# Redesigning a minibinder against DNA polymerase III subunit chi

The target is bacterial DNA polymerase III subunit chi.

Target sequence: MSTEIRFYHLERSTLDQALPLIVSKAYEKGHKLIIRTANTKETKRLSDALWSFNEGSFLPHGTEKDPSSENQPILFATEANNQNNADVLILTAGQALHPADKDFALICDIFDGAQEEQLQAARTRWKALKDKNAYTLSYFQQNERGGWEKKA

Starting binder sequence: MSVEEEIKEAGRKDLKEGLKLLKRKAKEFLDRIEEGVQVAKEIAKEAGAPKEEIEAAAASLKGRFEKLKEKQ

Predicted structure:
């Protein structure tokens, strides 16, 4: 079964608002996640978002530099690795796929469609992946209520 | 009833509710971080969570408490 790649086109919310909801849903289903960010500043910002998004939620997570990172169900990384044996990879900054990423069951490419540069870069990534035809692709766009509508 | 006892009582009824209350009361533990971490470990252990999950949650919580204390 090939790896599925889902594009999440944000319209009504920011990455900081959307990421915790996506992560929470996957975590509640028992998945382990890698969240690959562009740099440690982004990691710190998004880690704060995971902590603060809902006082009624607890999303245990760590970063690559933390002790016992391999035991965290949610792990932030800036490198292309899978230290916690995650089955879900989340890409937050237009990160390119690494050959080993095919070992994830699910890859989520999340981008802010309200920012023109991100939208154009995401369209380029989508076309390249579609032309390569090595993955199952799905495209979800945020609707007026903040939910997700499958477009492709 | 102390904050610790309130959290443990919530955790006996539902582990997730105990952990949510601990997070909500995080400020009570910023000068006694190890006690807050220990409360989380106790309710998870009583709920039968695997040791690795208990230690991962504890490490995550400790790091967050330390970060919150630094922001004061």
């Amino acid at each position: 079964m090939s790896t599925e790649i889902r594009f999440y086109h944000l319209e009504r919310s920011t990455l900081d608002q959307a990421l915790p909801l996506i992560v929470s849903k996957a975590y509640e289903k028992g998945h382990k996640l890698i969240i690959r960010t562009a740099n440690t500043k982004e990691t710190k910002r998004l880690s704060d978002a995971l902590w603060s998004f809902n006082e009624g939620s607890f999303l245990p997570h760590g970063t690559e530099k933390d002790p016992s990172s391999e035991n965290q169900p949610i792990l932030f990384a800036t490198e292309a690795n899978n230290q916690n044996n995650a089955d879900v990879l989340i890409l937050t900054a237009g990160q390119a796929l690494h050959p080993a990423d095919k070992d994830f069951a699910l890859i989520c490419d999340i981008f802010d469609g309200a920012q023109e540069e991100q939208l154009q870069a995401a369209r380029t990534r989508w076309k390249a992946l579609k032309d390569k035809n090595a993955y199952t692709l799905s495209y979800f766009q945020q609707n007026e209520r903040g939910g997700w509508e499958k477009k492709a | 009833m102390s904050v610790e006892e309130e959290i443990k009582e919530a955790g006996r009824k539902d582990l997730k509710e105990g952990l949510k209350l601990l997070k909500r009361k995080a400020k009570e533990f910023l000068d006694r971080i190890e006690e807050g971490v220990q409360v989380a470990k106790e309710i998870a252990k009583e709920a039968g969570a695997p040791k690795e999950e208990i230690e991962a949650a504890a490490a995550s919580l400790k790091g967050r408490f330390e970060k919150l204390k630094e922001k004061q």

All structures and binding outcomes here are computed predictions, not laboratory measurements.

## Trial 1: K20T and S60L

With K20T and S60L, the binder is predicted to bind worse than the starting design, the first incumbent. Binder K20 originally rests against target G56, while binder S60 lies against target P60 and hydrogen-bonds to the backbone of H61. The variant cannot be placed reliably. Leucine lacks serine's hydroxyl and needs more room, a plausible cost, although either change could be responsible.

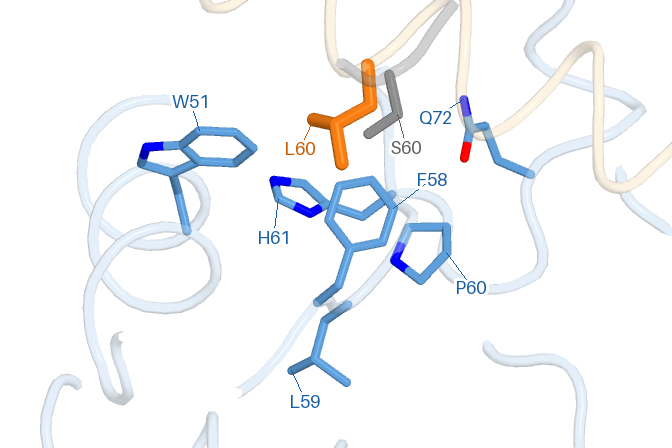
S60L beside target W51, P60 and H61, with the old side chain gray, the new one orange and target residues blue. Throughout, dashed lines are the polar contacts of just the one model drawn; only those that persist from model to model count as bonds in the text.

## Trial 2: K20E, R24E, R64K and K67I

Combining K20E, R24E, R64K and K67I makes the design far less likely to bind, by the model. In the incumbent, binder R64 and K67 both form salt bridges with target D48, and binder R24 grazes target E55. Isoleucine cannot keep a salt bridge, and the new glutamates may be repelled by E55. With no dependable modelled complex, this electrostatic explanation remains an inference.

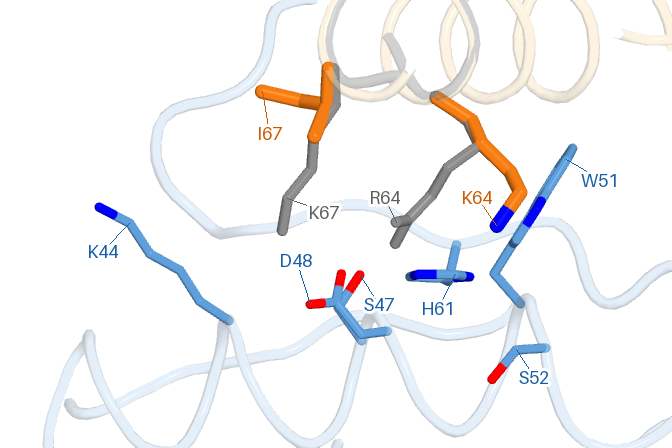
R64K and K67I near target D48 and W51, with the variant overlaid on the incumbent's pose.

## Trial 3: K23T

The single change K23T is predicted to weaken binding greatly. From helix 2, binder K23 lies against target W51 and hydrogen-bonds to the backbones of W51, N54 and S57. Lysine suits such a site because its long chain can bring an ammonium group to several carbonyls at once. Threonine is probably too short to do so, and the variant finds no convincing position on the target.

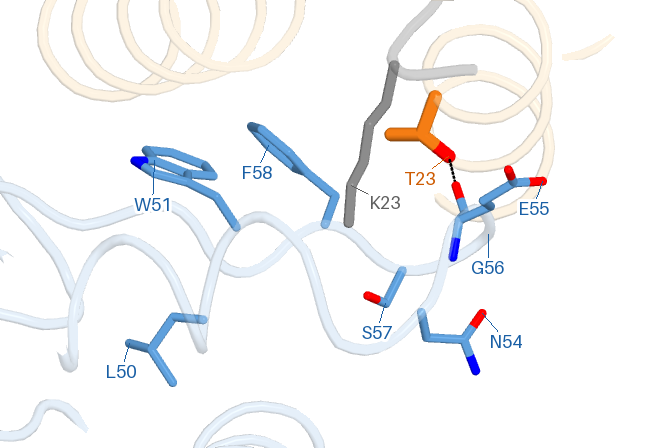
K23T among target W51, N54, S57 and F58.

## Trial 4: K20R, A57E, L61H and R64N

The variant carrying K20R, A57E, L61H and R64N is far inferior by the score. In the incumbent's helix 4, A57 meets target F58, R64 meets target W51, and L61 touches both rings. Placing charged or polar groups against this aromatic patch, while giving up a salt bridge to target D48, is probably unfavorable. The new geometry is uncertain, and the individual effects cannot be separated.

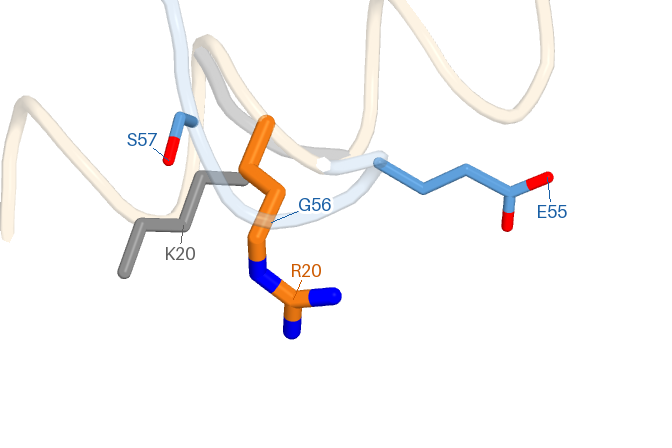
K20R near target E55, G56 and S57, with the variant overlaid on the incumbent's pose.

## Trial 5: A56G

A56G alone leaves the design less likely to bind, by the model. Binder A56 sits against target Q72 and hydrogen-bonds to it through the binder backbone. Glycine could in principle keep that bond, but it removes the methyl group and tends to loosen helices. Either effect might explain why the variant has no well-defined placement.

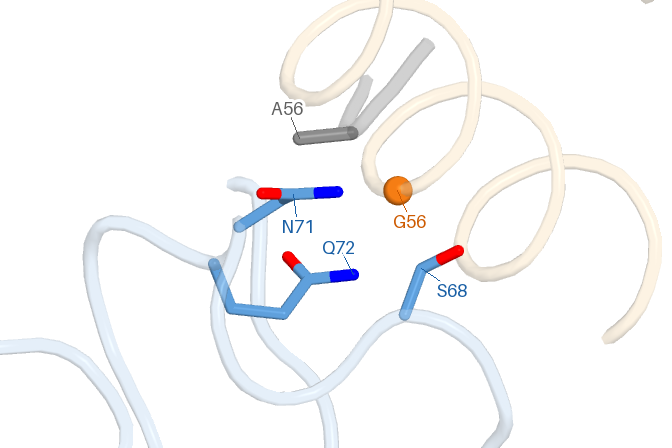
A56G beside target S68, N71 and Q72.

## Trial 6: K16L and A57H

Together, K16L and A57H give a design predicted to bind far worse. Binder K16 has no stable target partner in the incumbent, whereas A57 touches target F58. A polar imidazole may suit that nonpolar surface poorly, as glutamate may have in trial 4. Neither is tested alone, however, and this variant yields no trustworthy complex to inspect.

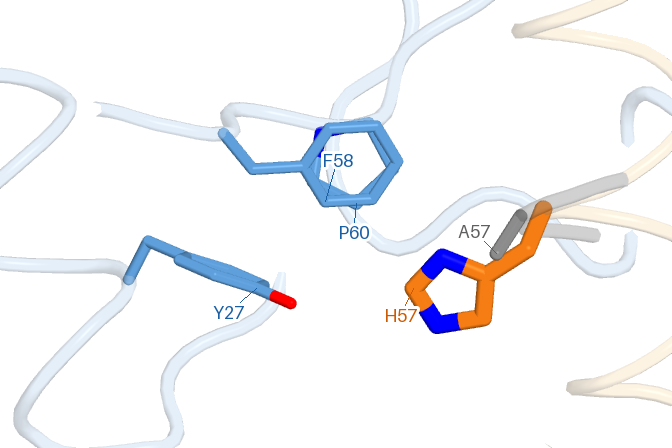
A57H near target Y27, F58 and P60.

## Trial 7: R24Y and S60L

Pairing R24Y with S60L is predicted to weaken binding sharply. Binder R24 only brushes target E55, whereas binder S60 engages target P60 and H61 directly. Both variants containing S60L lack a reliable binding mode, which suggests that this position needs a small polar side chain, although each also carries a second change.

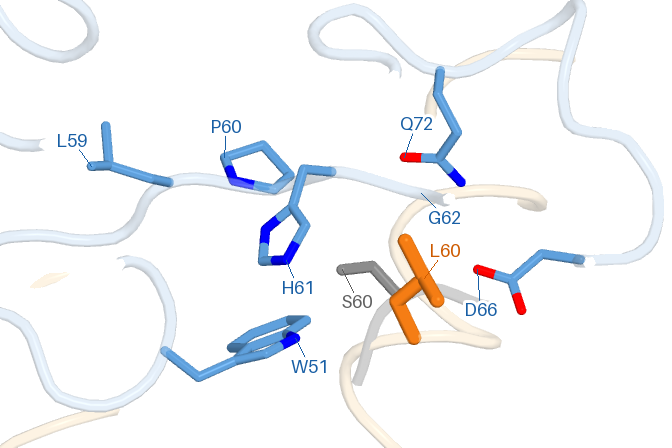
S60L among target W51, P60, H61 and Q72.

## Trial 8: A59P

A59P is far inferior by the score. Binder A59 makes only glancing contact with target Q72, too little to explain the result. Proline lacks the amide hydrogen needed within a helix, so it probably distorts helix 4, which carries much of the interface. The model cannot settle on a bound arrangement.

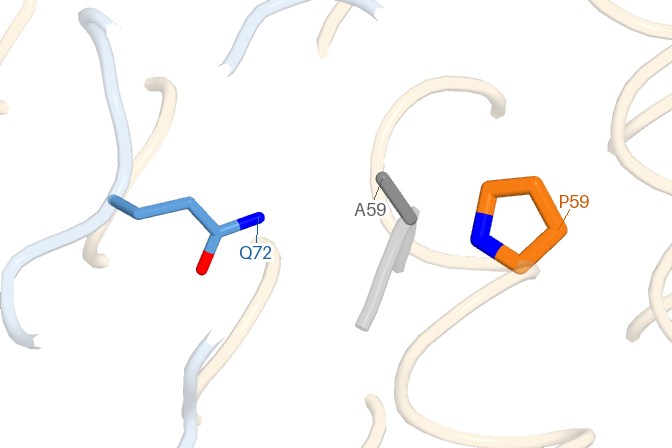
A59P beside target Q72.

## Trial 9: A59S and R64Y

With A59S and R64Y, the design is predicted to bind better and becomes the incumbent. Binder S59 adds a hydrogen bond to the backbone of target P67. Binder Y64 gives up arginine's salt bridge with target D48 but stays against W51, where an aromatic ring is a reasonable partner.

Elsewhere, binder K23 gains a hydrogen bond to target S57, binder E52 reaches target N71, and binder S60 replaces L61 against target W51. The gain could come from either change or both.

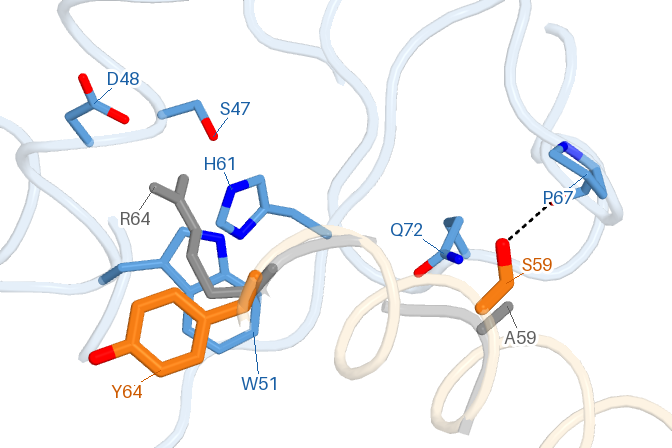
R64Y and A59S with target D48, W51, P67 and Q72.

## Trial 10: K20R and L30P

Adding K20R and L30P makes the new incumbent less likely to bind, by the model. Binder K20 contacts target G56 and S57, but arginine keeps only G56. Two recent gains also disappear: binder K23's extra bond to target S57 and binder S60's contact with target W51. Binder position 30, in a loop, has no lasting target contact before or after, though proline could act indirectly through the fold.

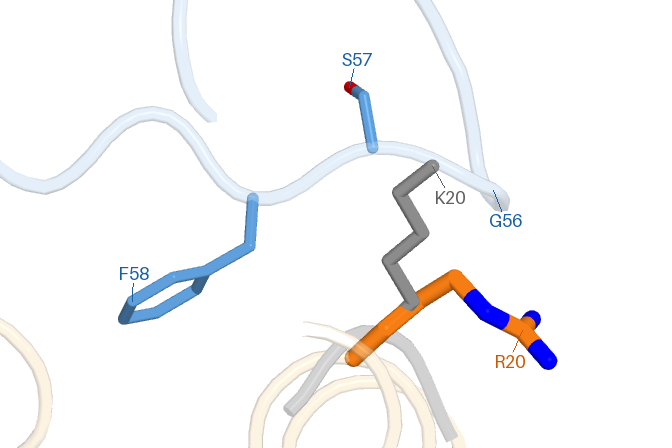
K20R beside target G56, S57 and F58.

## Trial 11: K20Q, E52P, Y64L and K71H

The combination of K20Q, E52P, Y64L and K71H is predicted to bind far worse. It introduces proline into helix 4, removes the ring facing target W51, and replaces a lysine paired with target D48 by a mostly neutral histidine. Glutamine also removes the charge beside target G56 and S57. Any of these could contribute, and no credible complex emerges to distinguish them.

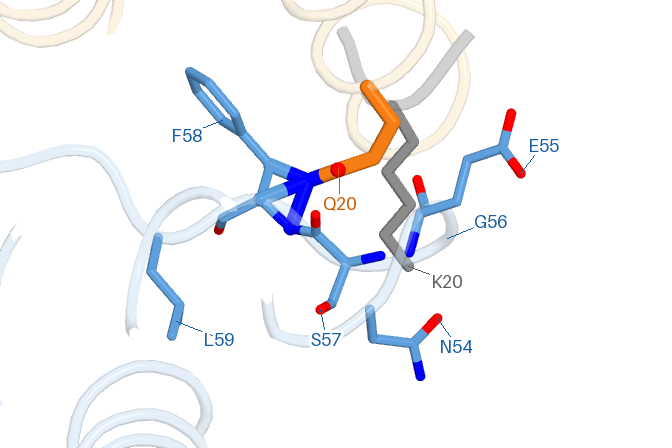
K20Q near target E55, G56 and S57.

## Trial 12: V39L, E52Y, A57F and S59A

V39L, E52Y, A57F and S59A together are predicted to strengthen binding greatly, and all are carried forward. Binder A57 has no persistent contact in the incumbent, whereas F57 reaches target F58 and P60, plausibly burying more nonpolar surface. Binder Y52 keeps the contact with target N71, and position 39 in helix 3 remains without a steady partner.

Restoring binder A59 sacrifices the hydrogen bond to target P67, so that bond appears dispensable here. The phenylalanine is an attractive explanation, but this trial does not isolate it.

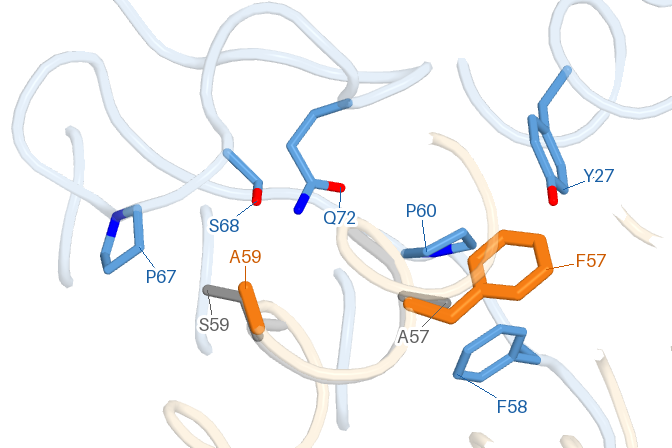
S59A and A57F with target F58, P60, P67 and Q72.

## Trial 13: L19I

L19I makes the design far less likely to bind, by the model. Binder L19, in helix 2, rests on target F58, while isoleucine loses that contact and only skims target E55 and S57. Other contacts rearrange, with binder A56 leaving target N71 and binder S60 leaving target P60. Branching closer to the backbone may alter how the binder seats, despite the similar size and hydrophobicity.

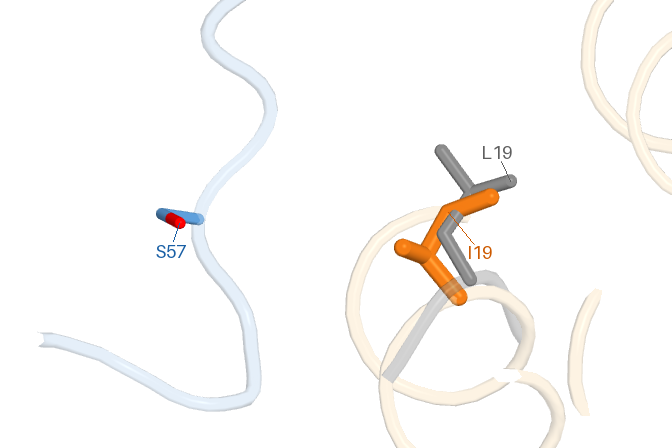
L19I near target S57, with the old binder overlaid on the new pose.

## Trial 14: F57L

F57L is superior by the score and gives the next incumbent. Binder L57 retains the contact with target F58 but not with P60. Binder A56 and S60 also lose their packing against target Q72 and W51, respectively. These losses do not explain the improvement; leucine may simply fit beside F58 more comfortably than a rigid ring.

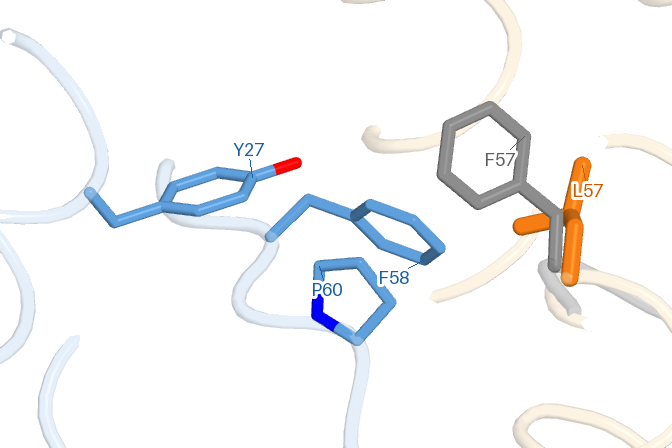
F57L beside target Y27, F58 and P60.

## Trial 15: K23N and E55H

With K23N and E55H, the binder is predicted to bind far worse. Binder E55 scarcely reaches target S68, whereas K23 hydrogen-bonds to target W51, N54 and S57 and lies against W51 and F58. The variant has no secure placement. Short, neutral asparagine probably cannot sustain this network, in keeping with trial 3, although E55H may contribute.

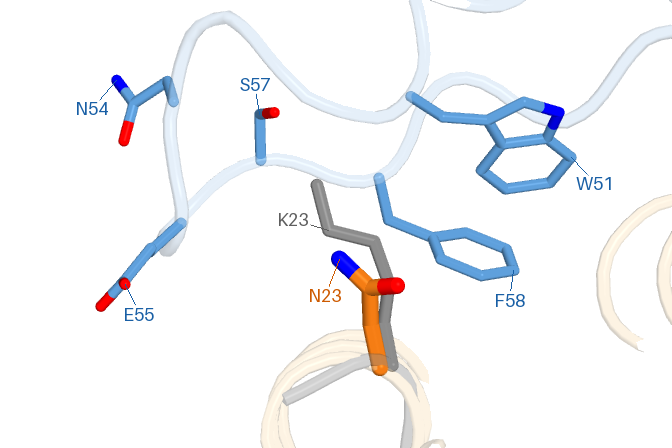
K23N near target W51, N54, S57 and F58, with the variant overlaid on the incumbent's pose.

## Trial 16: L19I

L19I, now in the design carrying L57, is again far inferior by the score. This time isoleucine stays against target F58, but binder K20 loses its hydrogen bond to the backbone of target G56, and binder K23 loses one to target S57. Leucine's shape may help hold both lysines in register with this target loop.

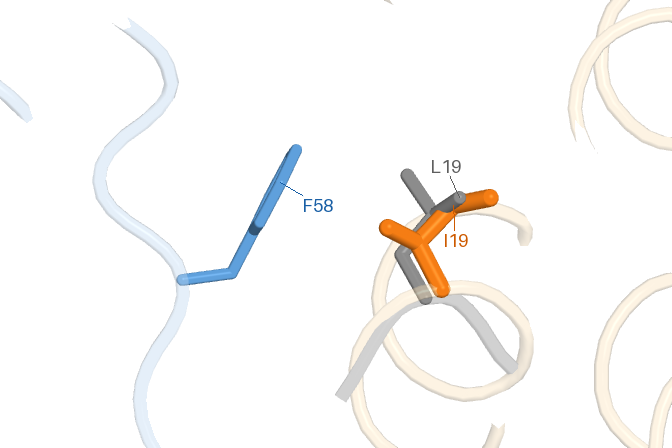
L19I beside target F58.

## The resulting design

The best design comes from trial 14 and is predicted to bind far better than the start. It carries V39L, E52Y, A57L and R64Y.

Final sequence: MSVEEEIKEAGRKDLKEGLKLLKRKAKEFLDRIEEGVQLAKEIAKEAGAPKYEIEALAASLKGYFEKLKEKQ

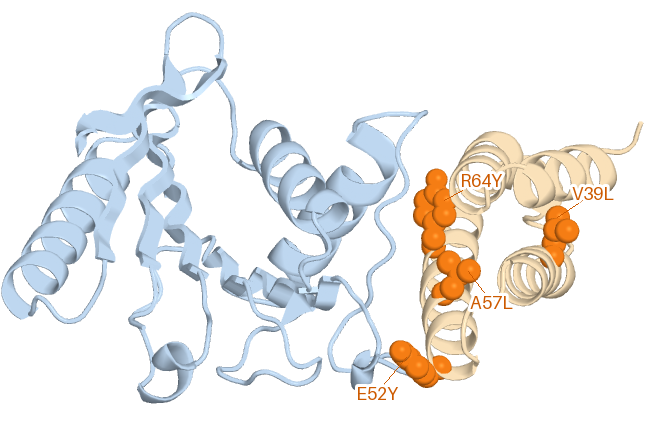
The whole final complex, with the target pale blue, the binder pale orange and side chains that differ from the start as orange spheres.

## What this target wants from a binder

The predictions favor a binder that covers target W51 and F58 while hydrogen-bonding to the nearby backbone. On binder helix 2, the clearest preferences are leucine at 19, against target F58, and lysine at 23, reaching the backbones of target W51, N54 and S57.

On helix 4, they favor a hydrophobic residue at 57, with leucine ahead of phenylalanine, and alanine over glycine at 56. Evidence from combined changes also supports a small, polar S60, a nonpolar L61 and an aromatic Y64, with Y52 accommodated beside target N71. In the final model, lysines complement the target's acidic groups: binder K67 and K71 pair with D48, and binder K16 with E28.

The predictions argue against shortening binder K23, exchanging L19 for isoleucine, or placing proline in helix 4. Less conclusively, they disfavor bulk at binder position 60, polar groups at 57 and 61, and loss of the lysines facing target D48.